# Fitting a minibinder to a phage SaV-like protein

The target is a SaV-like protein from an uncultured Caudovirales phage, or possibly one domain of it: MNREEIIRMATEAYKTCDHIPNLKIPKEFIEHFAALVAFAEREACAKMCDYLWEDDYSAYACAEAIRAKGQA

The starting binder has 89 residues: LSRMVLKAIREFLRIVLEKFRKGEVSSEDVPGIFILVIAYALGPKRRKRALKIVEEAFKRPPSPEEIEKVKDRVMEIMEEEVKAEEARH

Co-folded model of the target and the binder:
Amino acid sequence: MNREEIIRMATEAYKTCDHIPNLKIPKEFIEHFAALVAFAEREACAKMCDYLWEDDYSAYACAEAIRAKGQA
Amino acid sequence: LSRMVLKAIREFLRIVLEKFRKGEVSSEDVPGIFILVIAYALGPKRRKRALKIVEEAFKRPPSPEEIEKVKDRVMEIMEEEVKAEEARH
């Protein structure tokens, strides 16, 4: 998830807001949030791979599960 | 929305509120930060609910206590999203 995509999502959500005069997000918070969620998503993927490994799934199965999750 | 991402969002918002209390974040910046988080975390139905909470709270400059209540309410909605996703398994 990159900064531009996160900003785009926030901009689309802002379009539904009537009482907030402008969309103002300090750059440092955009960067911090992007880094934080990217880390959390990677850890979630690693945890899924650990689970599949314990059930004798292959590295291919782990990669396939991660790709399927990312397609959503 | 995963439980791990939810925990990360909770910590992120805690830091934002702490900086607001210190005067390092202005009340003008807080609504945008909530919109950022809400847009990332929630699907269309729950996103609409969360955005309305933020809009209502920021019709006037809120106190730190009011912002904390907004955070708690938004986090409750995000918890609903996580639980709904867990129930599908």
């Amino acid at each position: 998830m990159n900064r531009e995509e996160i900003i785009r999502m926030a901009t689309e959500a802002y379009k539904t807001c009537d009482h907030i005069p402008n969309l103002k997000i300090p750059k440092e918070f955009i960067e911090h949030f992007a880094a934080l969620v990217a880390f959390a998503e990677r850890e979630a993927c690693a945890k899924m791979c650990d689970y599949l490994w314990e059930d004798d799934y292959s590295a291919y199965a782990c990669a396939e599960a991660i790709r399927a999750k990312g397609q959503a | 929305l995963s439980r791990m991402v939810l925990k990360a969002i909770r910590e992120f918002l805690r830091i934002v509120l702490e900086k607001f209390r210190k005067g390092e974040v202005s009340s003008e910046d807080v609504p945008g930060i909530f919109i950022l988080v809400i847009a990332y975390a929630l699907g269309p139905k729950r996103r609409k609910r969360a955005l309305k909470i933020v809009e209502e709270a920021f019709k006037r400059p809120p106190s730190p206590e009011e912002i904390e209540k907004v955070k708690d309410r938004v986090m409750e909605i995000m918890e609903e999203e996580v639980k709904a996703e867990e129930a599908r398994h």

The binder's first two helices lie against a largely hydrophobic helical surface that includes target Met9, Phe29, Phe33 and Leu36. Beside it runs a target loop, from Cys17 to Pro26, which meets the binder's second and third helices.

All structures and outcomes here are computed, and none has been confirmed by experiment. Mutations are always in the binder, and each variant is compared with the template, the best design so far.

## The target loop and the neighboring helices

Glu55, in helix 3, rests against target Cys17 and Ile20 and hydrogen-bonds to the backbone of target Asp18. Is Glu55Asp likely to make the binder stickier?

Yes, it is predicted to be stickier, and it becomes the template. Asp55 keeps that bond and adds hydrogen bonds to the backbone and side chain of target His19. The shorter side chain seems to fit the loop well enough to offset the like charge of nearby target Asp18.

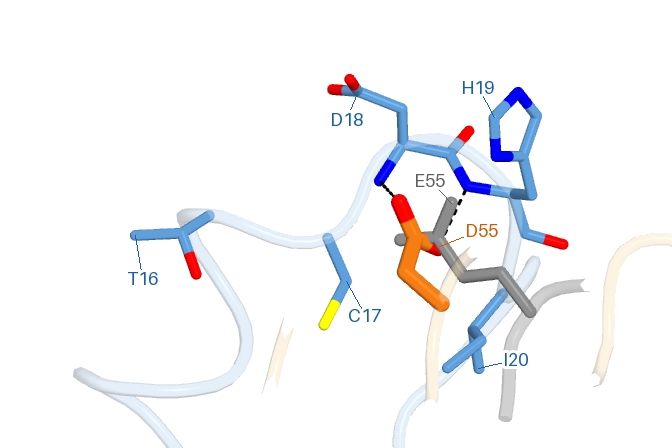
Glu55Asp beside target Cys17, Asp18 and His19, with the old side chain gray, the new one orange and target residues blue. These views use one predicted model apiece and draw its polar contacts as dashes; only those that persist from model to model count as bonds in the text.

In helix 2, Gly32 grazes target Leu23, Lys24 and Ile25, while binder Leu36 meets target Ile6, Ile25 and Phe33. Is Gly32Met + Leu36Trp worse at binding than the template?

Yes, it is predicted to be far worse. No reliable bound arrangement emerges. Both side chains grow, so crowding is plausible, though neither mutation can be singled out.

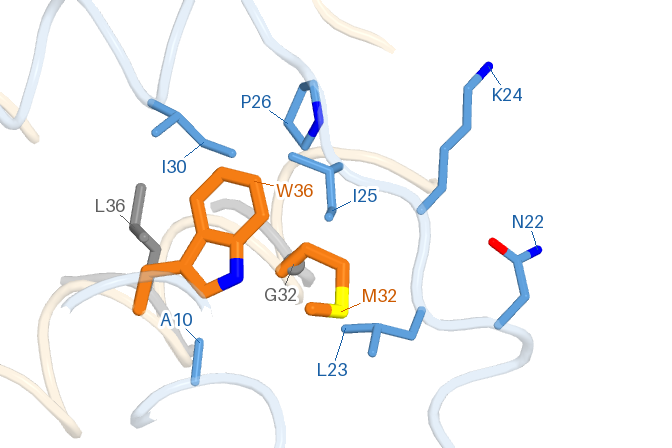
Gly32Met + Leu36Trp near target Ala10, Leu23, Lys24 and Ile25.

Binder Leu51 touches target Ala13, and binder Asp55 bonds to target Asp18 and His19. Is Leu51Lys + Asp55Glu worth making?

Probably not; binding is predicted to fall sharply, and the binder's placement becomes uncertain. The variant undoes the earlier gain and puts a charge at a hydrophobic contact, and both may hurt.

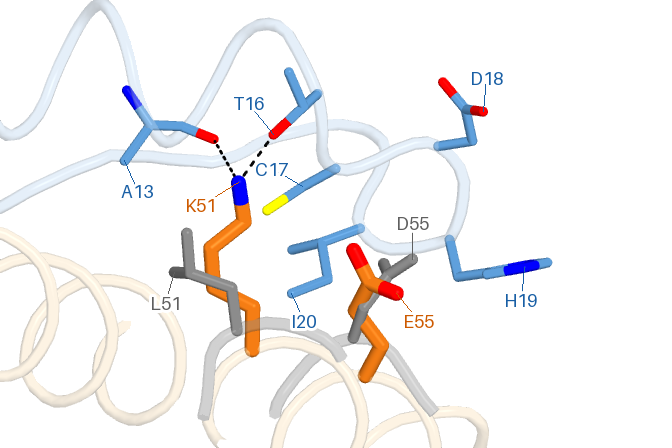
Leu51Lys + Asp55Glu with target Ala13, Cys17, Asp18 and His19.

## The hydrophobic face and its edges

Binder Phe12 lies against target Phe29, His32, Phe33 and Leu36. Binder Tyr40 touches target Met1, Phe33 and Val37 and hydrogen-bonds to target Glu41. Would Phe12Thr + Tyr40Leu tighten the hold?

No, a weaker hold is expected. Thr12 keeps target Phe29 and Phe33, while Leu40 keeps only Phe33. Binder Val16, Lys19 and Val25 also lose target Phe29, so thinner hydrophobic coverage is a likely cause.

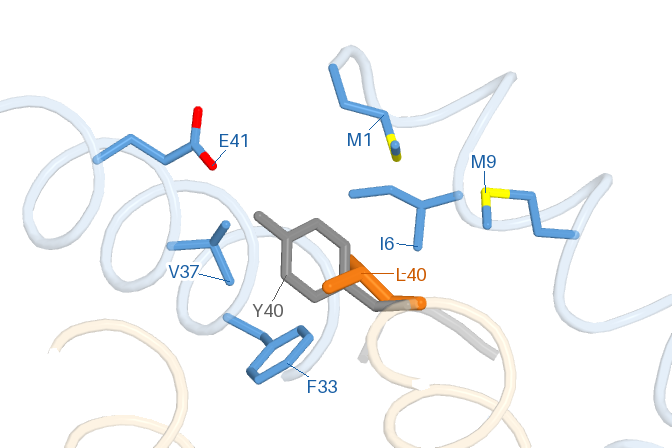
Tyr40Leu near target Met1, Phe33, Val37 and Glu41.

Binder Ile9 leans on target Phe33, and binder Asp55 holds the target loop. Does Ile9Ala + Asp55Ser bind less well than the template?

Yes, much less well in the prediction, which yields no dependable complex. Shortening both side chains may weaken the hydrophobic packing and the loop bonds together.

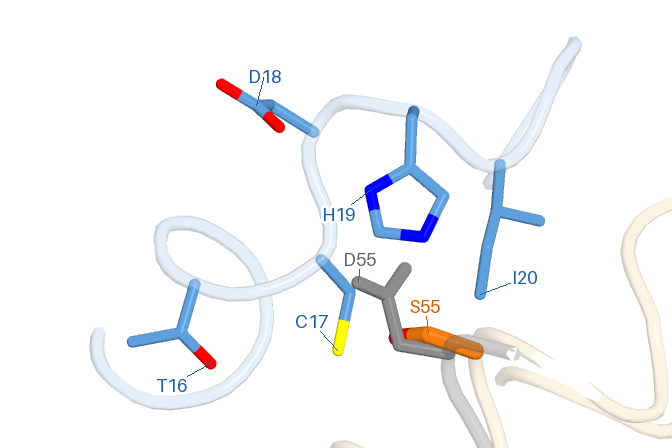
Asp55Ser beside target Cys17, Asp18 and His19.

Met4, in helix 1, touches target Glu43, Ala44 and Lys47, while binder Tyr40 reaches target Met1, Phe33, Val37 and Glu41. Would Met4Leu + Tyr40Leu pay off?

Probably not; a drop in binding is predicted. Leu4 meets target Ala40 and Ala44, and Leu40 meets target Met1, Ile6, Met9 and Phe33 but cannot hydrogen-bond to Glu41. Both Tyr40Leu variants lose ground, which suggests the tyrosine is useful, though neither isolates it.

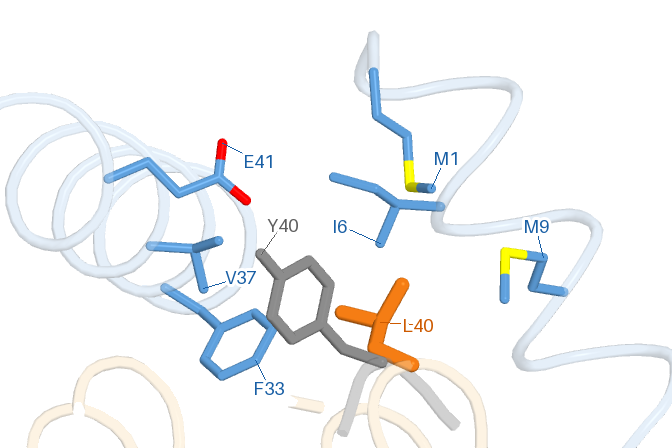
Tyr40Leu among target Met1, Ile6, Met9 and Phe33.

Ala39, in helix 2, sits on target Met9, and Glu56, in helix 3, only brushes target His19. Is Ala39Gln + Glu56His likely to be stickier?

No, it is predicted to be less sticky. The new contacts cannot be read with confidence, but a longer, polar glutamine may fit poorly where alanine sits close to the target helix.

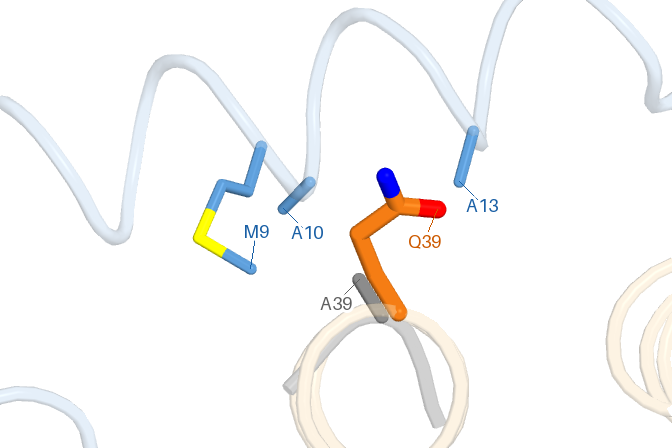
Ala39Gln facing target Met9, Ala10 and Ala13.

Binder Leu36 contacts target Ile6, Ile25 and Phe33, a turn away from binder Ala39 on target Met9. Is Leu36Val + Ala39Phe a poorer binder than the template?

Yes, it is computed to be far poorer, with no trustworthy placement. Valine may fall short of its hydrophobic partners, while phenylalanine may need more room than it has.

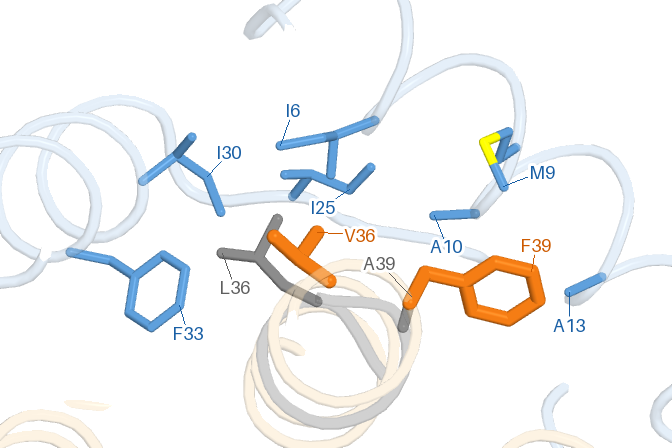
Leu36Val + Ala39Phe with target Ile6, Met9, Ile25 and Phe33.

Glu28, in a binder loop, forms a salt bridge with target Lys24, and binder Ala39 touches target Met9. Is Glu28Gln + Ala39Phe worthwhile?

Probably not; a steep loss of binding is predicted, and the complex is again uncertain. Glutamine removes the bridge's negative charge. Every variant that enlarges Ala39 also fares worse, hinting at tight space, although each carries another mutation.

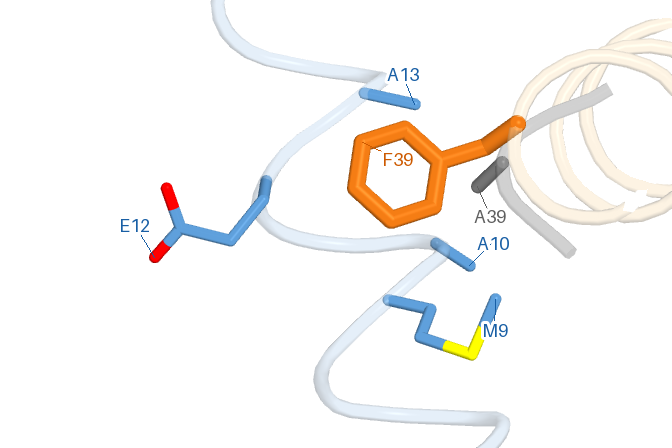
Ala39Phe near target Met9, Ala10, Glu12 and Ala13.

Binder Met4 lies along target Glu43, Ala44 and Lys47, and binder Asp55 bonds to target Asp18 and His19. Might Met4Ala + Asp55Glu strengthen binding?

No, weaker binding is expected. Ala4 hardly reaches target Ala40, and Glu55 returns to its original contacts, without the bonds to target His19. That reversal probably contributes, since glutamate is the poorer choice when compared alone.

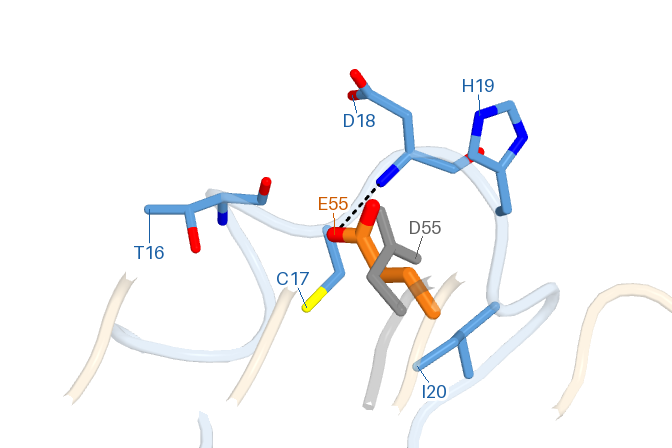
Asp55Glu beside target Cys17, Asp18, His19 and Ile20.

## Around target Pro26 and Phe29

Ile33, in helix 2, rests on target Pro26 and Phe29, while Phe58, in helix 3, skims target His19 and Ile20. Is Ile33Phe + Phe58Thr worse than the template?

Yes, its predicted binding is worse. Both positions keep their partners, and target Cys17 trades binder Ile35 for Leu51. These contacts do not explain the decline.

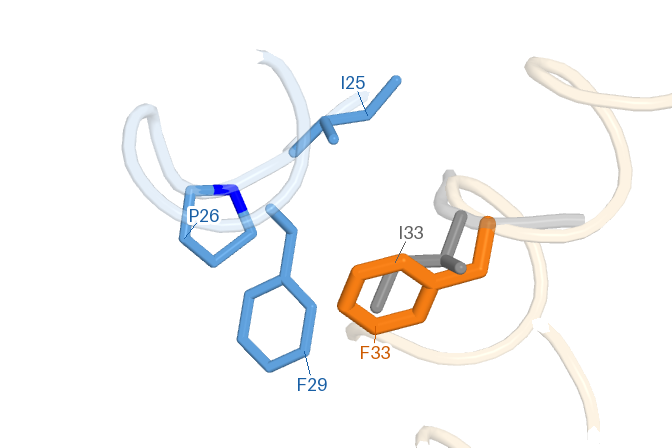
Ile33Phe with target Ile25, Pro26 and Phe29.

With binder Ile33 against target Pro26 and Phe29, is Ile33Trp alone worth making?

Probably not; binding is predicted to fall. Trp33 keeps target Phe29 but loses Pro26. Binder Asp29 also loses target Pro26, and binder Val16 and Val25 lose target Phe29, suggesting that the large ring disturbs its neighbors' packing.

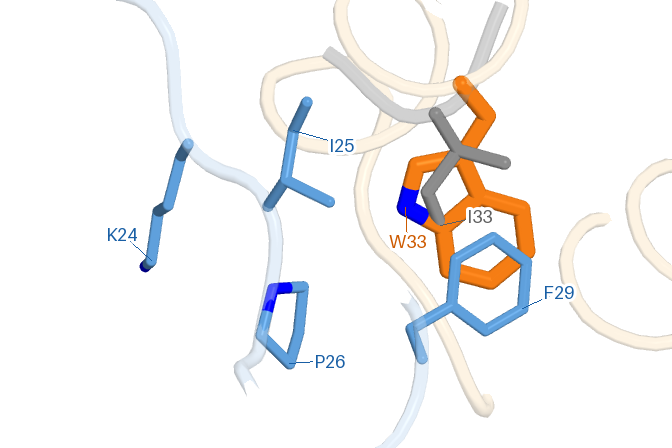
Ile33Trp near target Lys24, Pro26 and Phe29.

Phe12, in helix 1, spans target Phe29, His32, Phe33 and Leu36. Is Phe12His likely to make the binder stickier?

No, predicted binding is about the same, and the template stays. His12 keeps only target Phe29, but binder Leu36 and Val37 now reach that ring too, which may compensate.

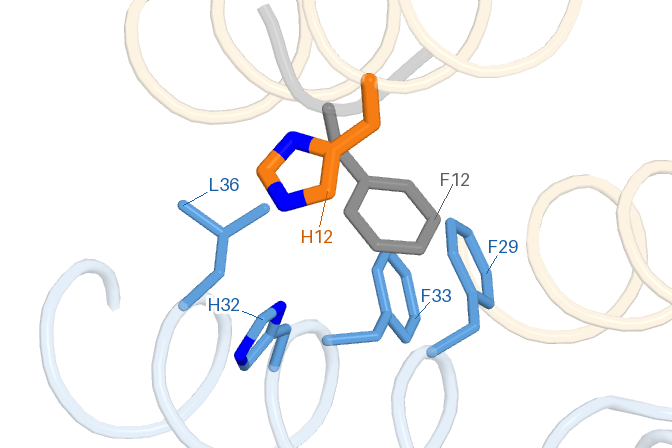
Phe12His among target Phe29, His32, Phe33 and Leu36.

Val16, in helix 1, touches target Phe29, and Asp29, in helix 2, touches target Pro26. Does Val16Ala + Asp29Glu bind worse than the template?

No, it is predicted to bind far better, and both mutations are carried forward. Ala16 still meets target Phe29, and Glu29 reaches target Lys24 as well as Pro26. Binder Ile15 joins the packing on target Phe29, and binder Lys19 gains a salt bridge to target Glu28, though some contacts earlier in helix 1 are lost. The smaller alanine may let that helix settle differently while glutamate adds reach, but their contributions cannot be separated.

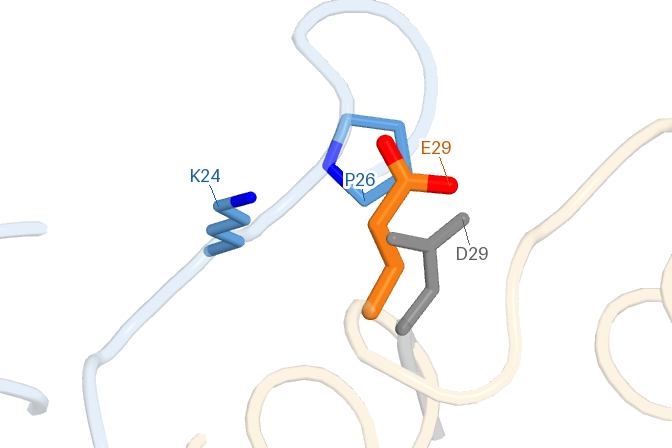
Asp29Glu beside target Lys24 and Pro26.

## Contacts across the binder's helices

Binder Leu1 has no lasting contact with the target, and Ala8, in helix 1, sits against target Leu36. Is Leu1Pro + Ala8Asp worth it?

Probably, yes. A gain in binding is predicted, and this variant becomes the template. Pro1 has no lasting contact either, and Asp8 stays on target Leu36 while binder Ile9 and Phe12 lose it. The contacts offer no clear reason for the gain.

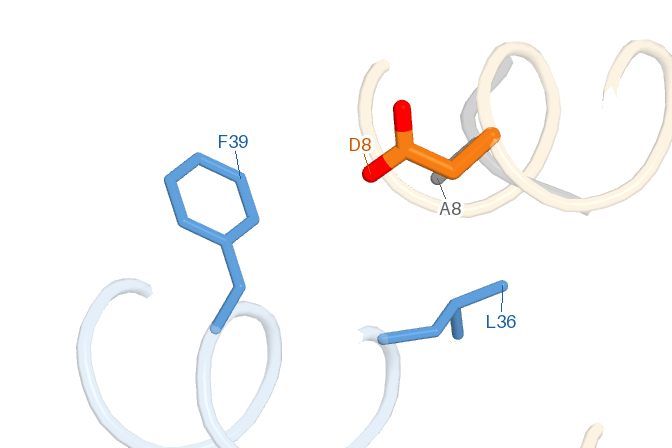
Ala8Asp near target Leu36 and Phe39.

Binder Asp55 lies against target Cys17 and hydrogen-bonds to target Asp18 and His19. Would Asp55His give a firmer grip?

No, a much weaker grip is predicted. His55 touches only target His19, and the hydrogen bonds vanish. The ring apparently cannot replace a compact carboxylate as a partner for the loop backbone.

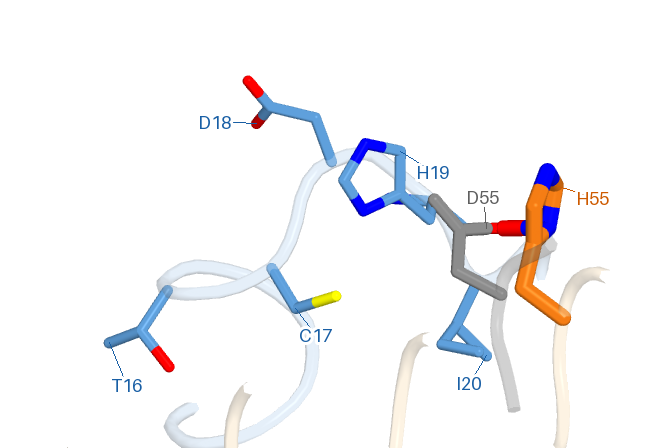
Asp55His beside target Cys17, Asp18 and His19.

Binder Leu36 nestles against target Ile25 and Phe33. Is Leu36Ser worse at binding than the template?

Yes, it is predicted to be far worse, with no convincing bound structure. A small, polar serine probably leaves this hydrophobic space unfilled.

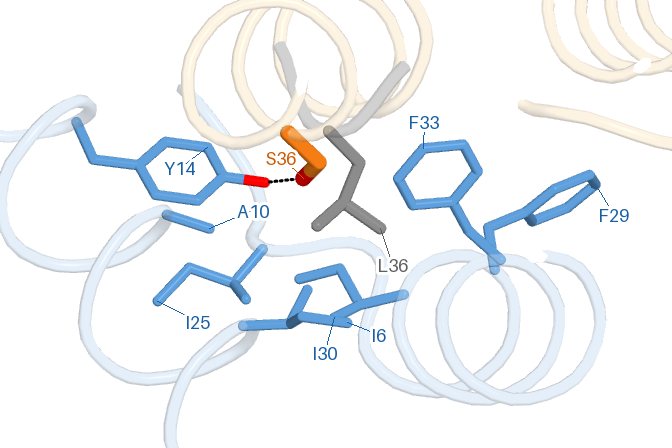
Leu36Ser among target Ile6, Ile25, Phe29 and Phe33.

## The whole interface

The best design carries Leu1Pro + Ala8Asp + Val16Ala + Asp29Glu + Glu55Asp and is predicted to bind far better than the starting binder. Its sequence is: PSRMVLKDIREFLRIALEKFRKGEVSSEEVPGIFILVIAYALGPKRRKRALKIVDEAFKRPPSPEEIEKVKDRVMEIMEEEVKAEEARH

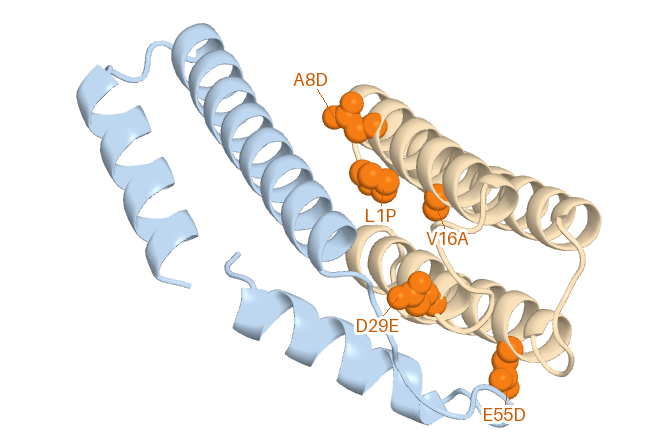
The final complex, with the target pale blue, the binder pale orange and side chains that differ from the start as orange spheres.

The predictions favor a binder that covers target Ile25, Phe29 and Phe33 with well-fitted hydrophobic side chains and hydrogen-bonds to the target loop at Asp18 and His19. Single mutations give the clearest support to binder Asp55 over glutamate or histidine, Leu36 over serine, and Ile33 over tryptophan. Binder position 12 accepts either phenylalanine or histidine.

Paired mutations favor binder Ala16 with Glu29, and Pro1 with Asp8. Less directly, they support keeping the binder small at Gly32 and Ala39, aromatic with a hydroxyl at Tyr40, and acidic at Glu28, opposite target Lys24. The predictions argue against adding bulk where helix 2 lies close to the target, shrinking binder Leu36, or giving up the short carboxylate at position 55.